Designing a minibinder against methylmalonyl-CoA mutase

The target was a bacterial methylmalonyl-CoA mutase, possibly just one domain of the enzyme.

Target sequence: MIEKKVKVLVAKPGMDIHERGVIVLCEALKNAGAEVVYTGLWQTAGMIASAALEEDVDAIAVSVLDGNLLTIFSGIVEELKNRGISDVPIVAGGIIQDEIKPALSDLGVTGFYGPKTPLYTITEHIFERATSKNRKEVRDE

Starting binder, 63 residues: SREYSYEELYEIFLEAMMGKRELVTAKDYDELEDLLDAYNKDPNDQRVINALVRVNRRIIRRQ

The two are predicted to dock like this:
Amino acid sequence: MIEKKVKVLVAKPGMDIHERGVIVLCEALKNAGAEVVYTGLWQTAGMIASAALEEDVDAIAVSVLDGNLLTIFSGIVEELKNRGISDVPIVAGGIIQDEIKPALSDLGVTGFYGPKTPLYTITEHIFERATSKNRKEVRDE
Amino acid sequence: SREYSYEELYEIFLEAMMGKRELVTAKDYDELEDLLDAYNKDPNDQRVINALVRVNRRIIRRQ
């Protein structure tokens, strides 16, 4: 290969035993042309951050059904920071209550996808964040 | 009864599911699926949290 593929880390932290949705997302990302690193179940924040560093990923997609999302994402952001990773986009999939989305956004989560969000929408947003030359560009929405 | 922080609950869960992986049975998975479904609907339900801890500690103690 001469062409560099977008590399996406797909992670499942927390007390979550459900894999069907994340496997479908991984296939959609592969079909869209990404290299996908899937962590498997029960990843700690440290495991996720280590994988992101070791694989030099362009984006992190976190799929989680655990009810303690703020704790999980706070840990992930902290462990990424500890490893010097500050500009890799993070998006979240699962059942995410509206009340915690502002706190997750403050942590740096830039996308929220529910069970009814079409796969095409999810993959397009992940690619946009991973390939944007202006990842740090502020958009007034 | 004792209250468990999320970090304590998760640490106990990992010790069971990763530390004793070879000893986890299909019945254990069925119980955990039911309890995790209940937990995700109400993560402050102490009865569910205590049941999660009980199941995971049972796995941890296996030889």

The site lay mostly in the target's loops. It offered nonpolar surface at Met15, Ile17 and Trp42, along with a polar stretch from Asp66 to Asn68, and the binder faced it with its first two helices. All structures and effects on binding described here were computed, not measured. Each trial mutated the best binder so far, called the working design, and was compared with it.

1. Binder Tyr10, in the first helix, lay against target Gly14 and Met15 and hydrogen-bonded to the Gly14 backbone. Changing Tyr10 to Pro was predicted to weaken binding greatly. No reliable bound structure emerged, probably because proline both removes the ring and interrupts the backbone hydrogen bonding of a helix.

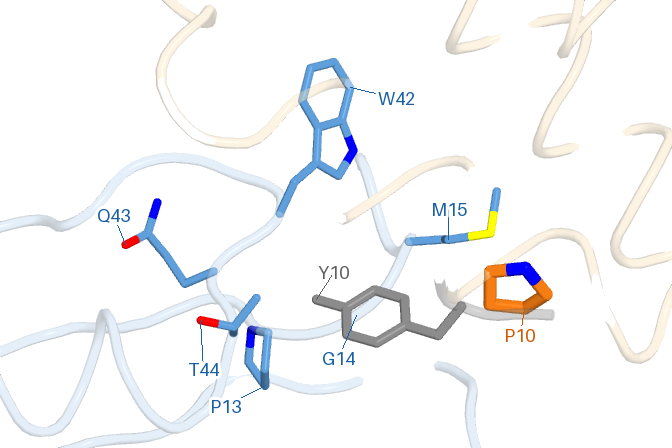
Tyr10 to Pro near target Gly14, Met15 and Trp42, with the old side chain gray, the new one orange and target residues blue. Only one of the repeated predictions is pictured each time, with dashes for its possible hydrogen bonds; the description keeps to bonds found in a majority of the models.

2. In the second helix, binder Leu36 rested on target Ile17. With Leu36 to Ala, predicted affinity fell sharply, and the binder's placement became uncertain. Alanine's methyl group is likely too short to cover the nonpolar surface that leucine reached.

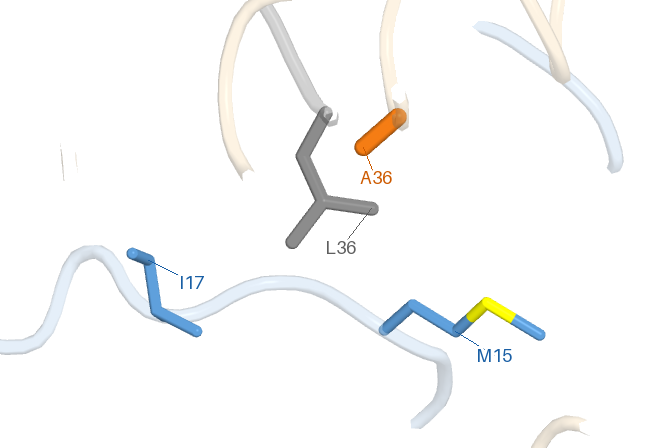
Leu36 to Ala beside target Met15 and Ile17.

3. The mutation Tyr39 to Asp replaced a second-helix ring that touched target Met15. The calculation strongly disfavored it and gave no dependable complex. A short, charged side chain is costly to bury and presumably made a poor partner for methionine.

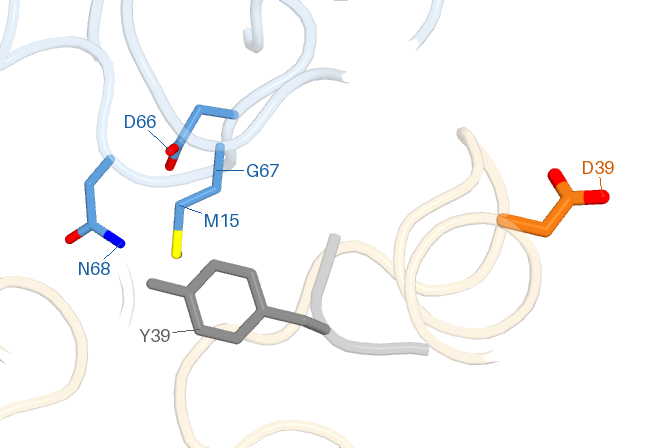
Tyr39 to Asp, overlaid on the earlier pose, with target Met15 and Asn68.

4. This trial combined Glu3 to Asn, Tyr10 to Lys and Tyr39 to Phe. Glu3, in a binder loop, had no lasting target contact, while both tyrosines touched target Met15 and Tyr10 also met Gly14. The set was predicted to be very harmful, leaving no clear binding mode. Losing the ring at position 10 is a plausible cause, but no mutation was isolated.

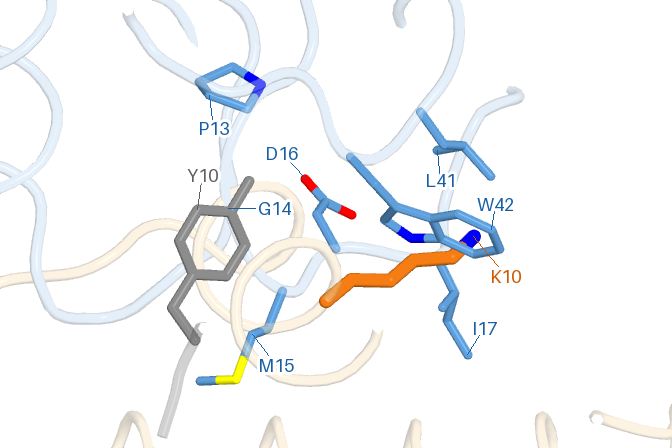
Tyr10 to Lys, overlaid on the earlier pose, with target Gly14, Met15 and Trp42.

5. Glu7 to Pro, Glu33 to Met and Leu36 to Phe came together. Binder Glu7 only grazed target Thr71, and the other two leaned on target Ile17. Predicted affinity fell steeply, and the complex could not be modelled with confidence. Proline may have distorted the first helix, or the other replacements may have fitted poorly around Ile17.

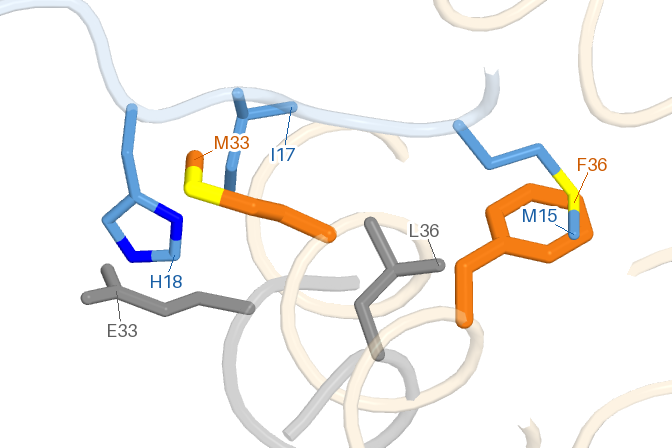
Glu33 to Met and Leu36 to Phe, overlaid on the earlier pose, with target Met15, Ile17 and His18.

6. Binder Asn40, in the second helix, hydrogen-bonded to the backbone of target Gly67. Asn40 to Trp was predicted to diminish binding. The tryptophan lay against target Asp66, Gly67 and Ile95, but this broader contact apparently did not repay the lost hydrogen bond.

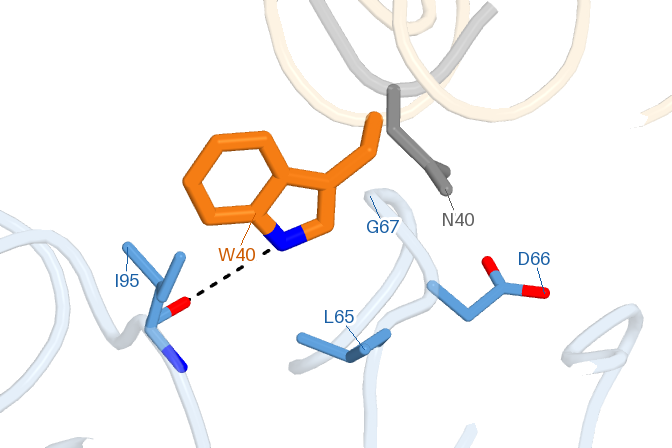
Asn40 to Trp among target Leu65, Asp66, Gly67 and Ile95.

7. Leu14 to Met altered a first-helix residue that touched target Trp42. The calculation disfavored it. Methionine still met Trp42, and binder Glu33 gained a hydrogen bond to target His18, but binder Tyr10 lost its bond to target Gly14 and its contact with Met15. The cost may have come from this wider shift in the interface.

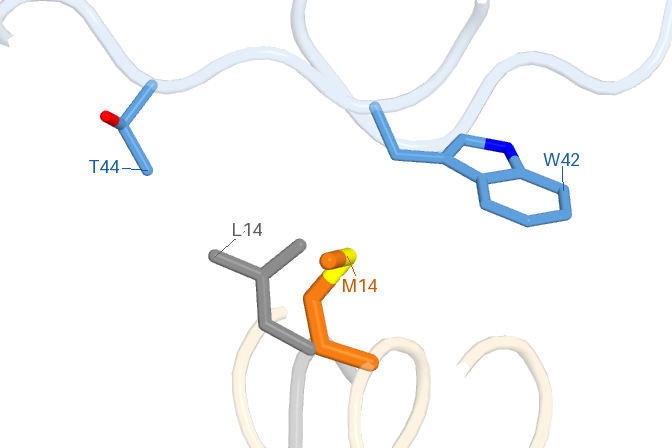
Leu14 to Met beside target Trp42 and Thr44.

8. Tyr10 to Phe removed the hydroxyl from the binder ring that touched target Gly14 and Met15 and hydrogen-bonded to the Gly14 backbone. The mutation was predicted to strengthen binding and entered the working design. Phenylalanine gave up the hydrogen bond, stayed against both residues and also reached target Trp42. Burying a hydroxyl means stripping away its water, so a wholly nonpolar ring may have suited this spot better.

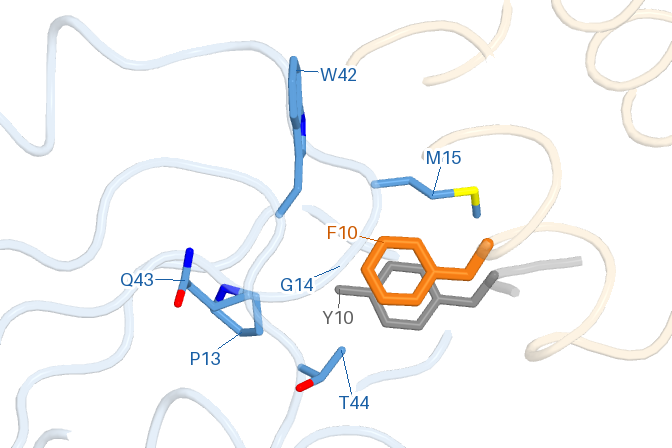
Tyr10 to Phe among target Gly14, Met15 and Trp42.

9. Binder Leu9, in the first helix, sat against target Met15. Leu9 to Gly was predicted to diminish binding severely, and no trustworthy pose was found. Glycine offers no side chain and tends to loosen helices, and both effects probably mattered.

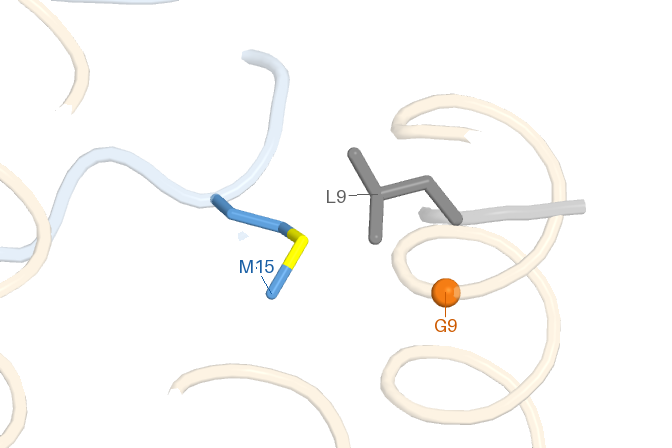
Leu9 to Gly beside target Met15.

10. In the working design, binder Tyr39 touched target Met15 and now also hydrogen-bonded to target Asn68. Tyr39 to Gly was heavily disfavored by the calculation. The binder had no settled position, which suggests, as the aspartate did, that a large side chain was needed here to cover Met15.

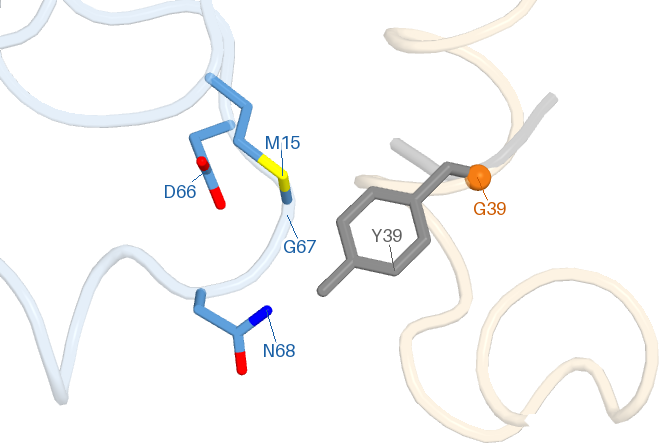
Tyr39 to Gly, overlaid on the earlier pose, with target Met15 and Asn68.

11. Phe10 to Ile and Phe13 to Leu were combined with Leu32 to Gly. Both binder rings touched target Met15 and Trp42, with Phe10 also on Gly14 and Phe13 on Ile17, which binder Leu32 only brushed. Predicted affinity fell a long way, with no reliable arrangement of the chains. Smaller side chains in the first helix and a glycine in the second could each have contributed.

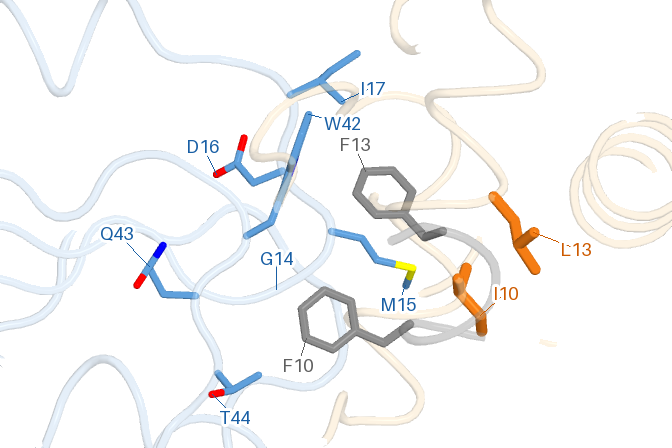
Phe10 to Ile and Phe13 to Leu, overlaid on the earlier pose, with target Met15, Ile17 and Trp42.

12. Leu36 to Met revisited the binder position resting on target Ile17. It was predicted to weaken binding. Methionine touched target Met15 instead, while binder Tyr6 lost its packing against target Asp66 and binder Leu14 left target Trp42. Taken with the alanine result, this suggests that leucine's size and branched shape both mattered.

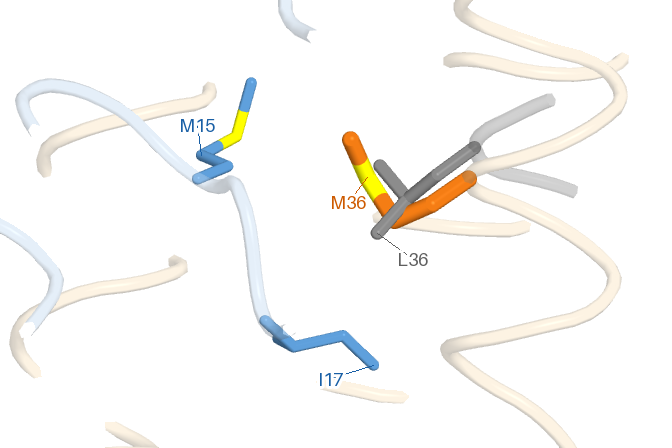
Leu36 to Met beside target Met15 and Ile17.

13. Binder Glu33, in the second helix, lay against target His18 at this stage. Glu33 to Pro was predicted to be highly harmful. The bound structure was uncertain, and disruption of the helix may explain this more than loss of the glutamate itself.

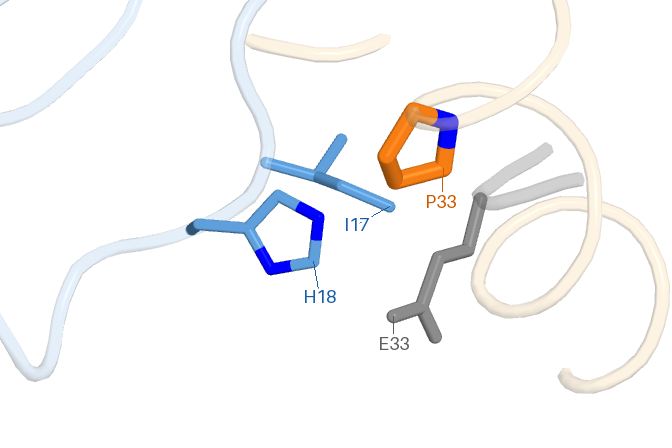
Glu33 to Pro, overlaid on the earlier pose, with target Ile17 and His18.

14. From the first helix, binder Tyr6 touched target Met15, Asp66, Asn68, Thr71 and Ile72 and hydrogen-bonded to Asp66. On changing Tyr6 to Met, predicted affinity fell sharply. Methionine reached only Asn68, and binder Asn40 lost its packing against Asp66 and a hydrogen bond to the backbone of target Leu65. Tyrosine's broad ring and polar tip probably anchored this end of the interface.

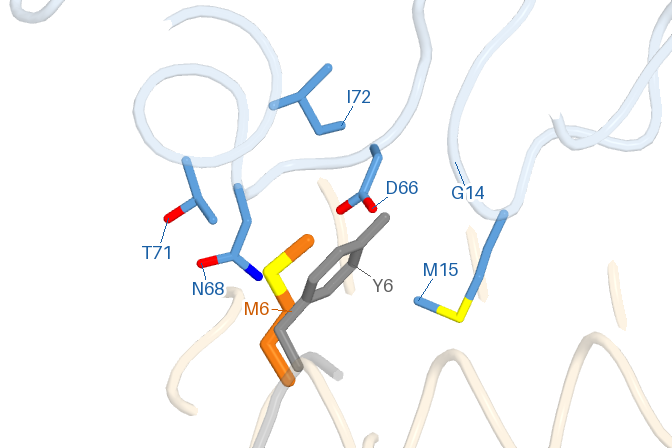
Tyr6 to Met among target Met15, Asp66, Asn68, Thr71 and Ile72.

15. Met18 to Asn made a first-helix neighbor of target Trp42 shorter and more polar. It was predicted to be essentially neutral, and the working design kept methionine. Asparagine still touched Trp42, so this contact seemed not to require a long nonpolar side chain.

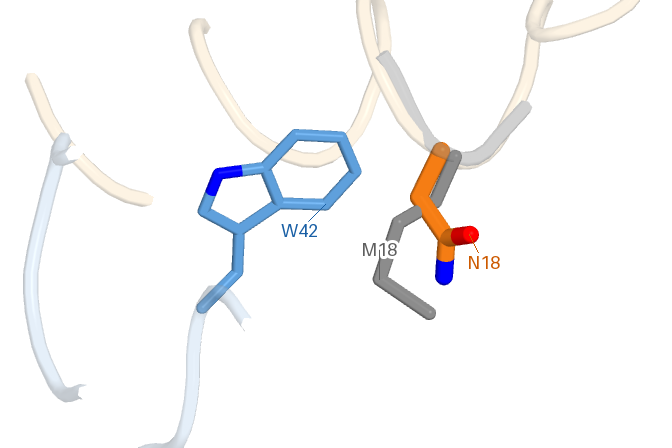
Met18 to Asn beside target Trp42.

16. This trial joined Phe10 to Tyr, Tyr39 to Phe and Asn40 to Leu. Binder Phe10 touched target Gly14, Met15 and Trp42, and Tyr39 touched Met15 and hydrogen-bonded to target Asn68. Binder Asn40 lay against target Asp66 and hydrogen-bonded to the Leu65 and Gly67 backbones. The calculation strongly disfavored the combination and yielded no convincing complex. It reversed an earlier gain and removed two polar groups, but their shares of the loss could not be separated.

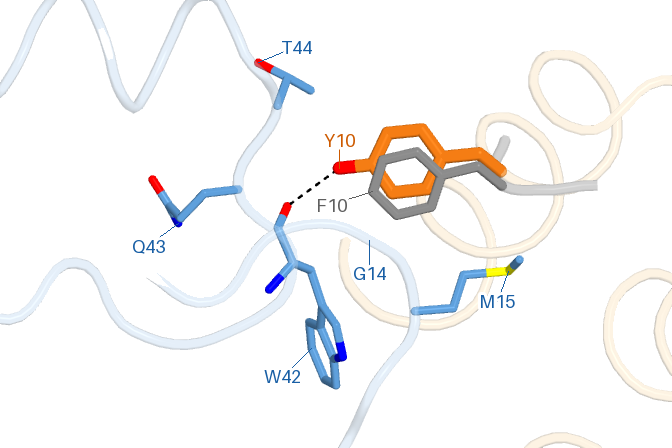
Phe10 to Tyr among target Gly14, Met15 and Trp42.

17. Phe10 to Asn put a small amide where the binder's ring met target Gly14, Met15 and Trp42. Binding was predicted to weaken greatly, and the binder could not be placed reliably. Asparagine was probably too small and polar to fill that space.

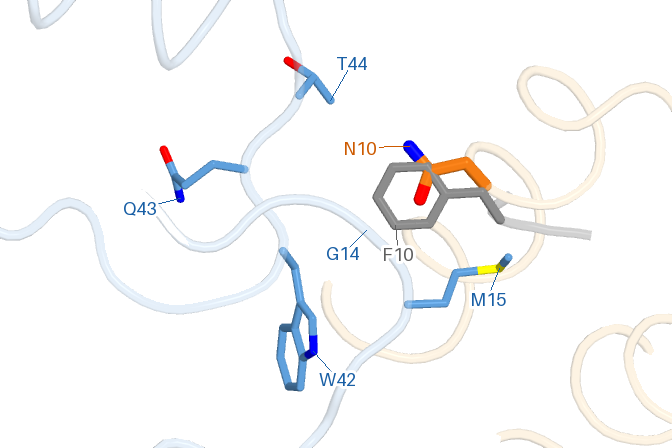
Phe10 to Asn among target Gly14, Met15 and Trp42.

18. Leu14 to Arg introduced a long, charged side chain where the binder touched target Trp42. It was predicted to boost binding and was carried forward. Arginine kept that contact, reached target Thr44 and hydrogen-bonded to the Trp42 backbone, although binder Tyr6 lost contact with target Met15. Its hydrocarbon stem likely stood in for leucine, while its tip supplied a bond that neither leucine nor methionine could donate.

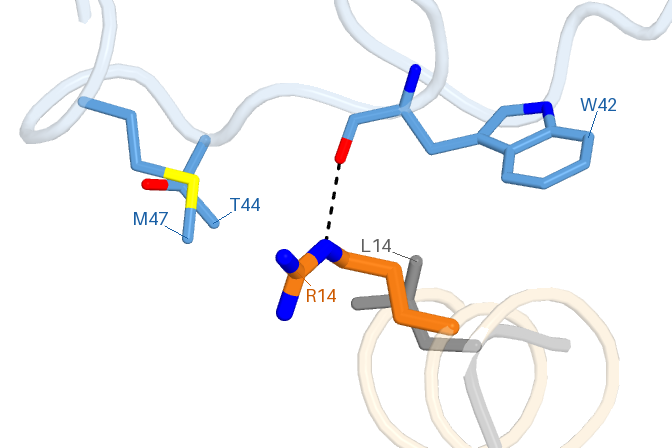
Leu14 to Arg beside target Trp42, Thr44 and Met47.

19. Leu23 to Tyr, Lys41 to Ala and Asn50 to Arg changed one residue in each binder helix, none in steady contact with the target. Predicted affinity rose, and all three were kept. The new residues made no lasting contact either. Elsewhere, binder Tyr6 regained its contact with target Met15, while binder Leu36 lost one with that same residue. The contacts did not explain the gain, and no single mutation could be credited.

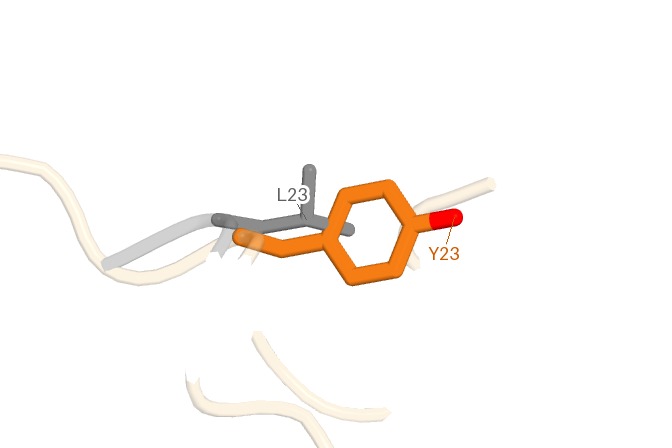
Leu23 to Tyr, with no target residue near enough to be drawn.

The best design was the one from trial 19, predicted to bind far more strongly than the start and modelled with a confident interface. It carried Tyr10 to Phe, Leu14 to Arg, Leu23 to Tyr, Lys41 to Ala and Asn50 to Arg.

Final sequence: SREYSYEELFEIFREAMMGKREYVTAKDYDELEDLLDAYNADPNDQRVIRALVRVNRRIIRRQ

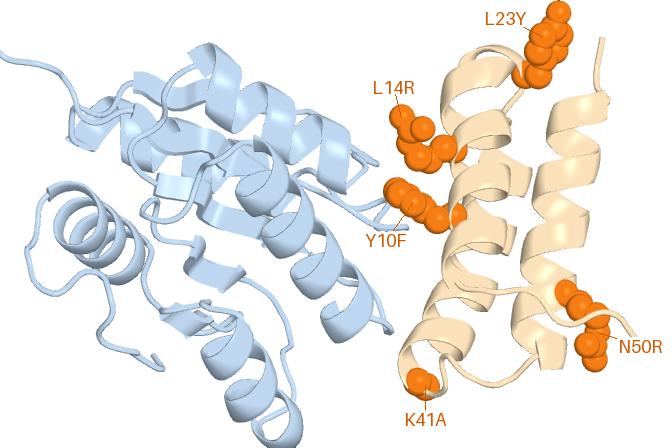
The final complex, with the target pale blue, the binder pale orange and side chains that differ from the start as orange spheres.

The predictions favored a binder that surrounded target Met15 and Trp42 with sizeable, mostly nonpolar side chains. Binder Leu9 and Tyr39 covered Met15, while Phe10 and Phe13 bridged it to Trp42, although Phe13 was never changed alone. Position 10 did best with an aromatic ring lacking a hydroxyl, and position 36 with leucine against target Ile17. Binder Met17 and Met18 also lined Trp42; the former went untested, and the latter could give way to asparagine.

Around this core, the calculation favored side chains that both packed and hydrogen-bonded: binder Tyr6 with target Asp66, Arg14 with the target's Trp42 backbone, and Asn40 with its Gly67 backbone. It disfavored proline or glycine in the contacting helices, small replacements for the core rings and leucines, tryptophan at position 40, and methionine at positions 6, 14 and 36.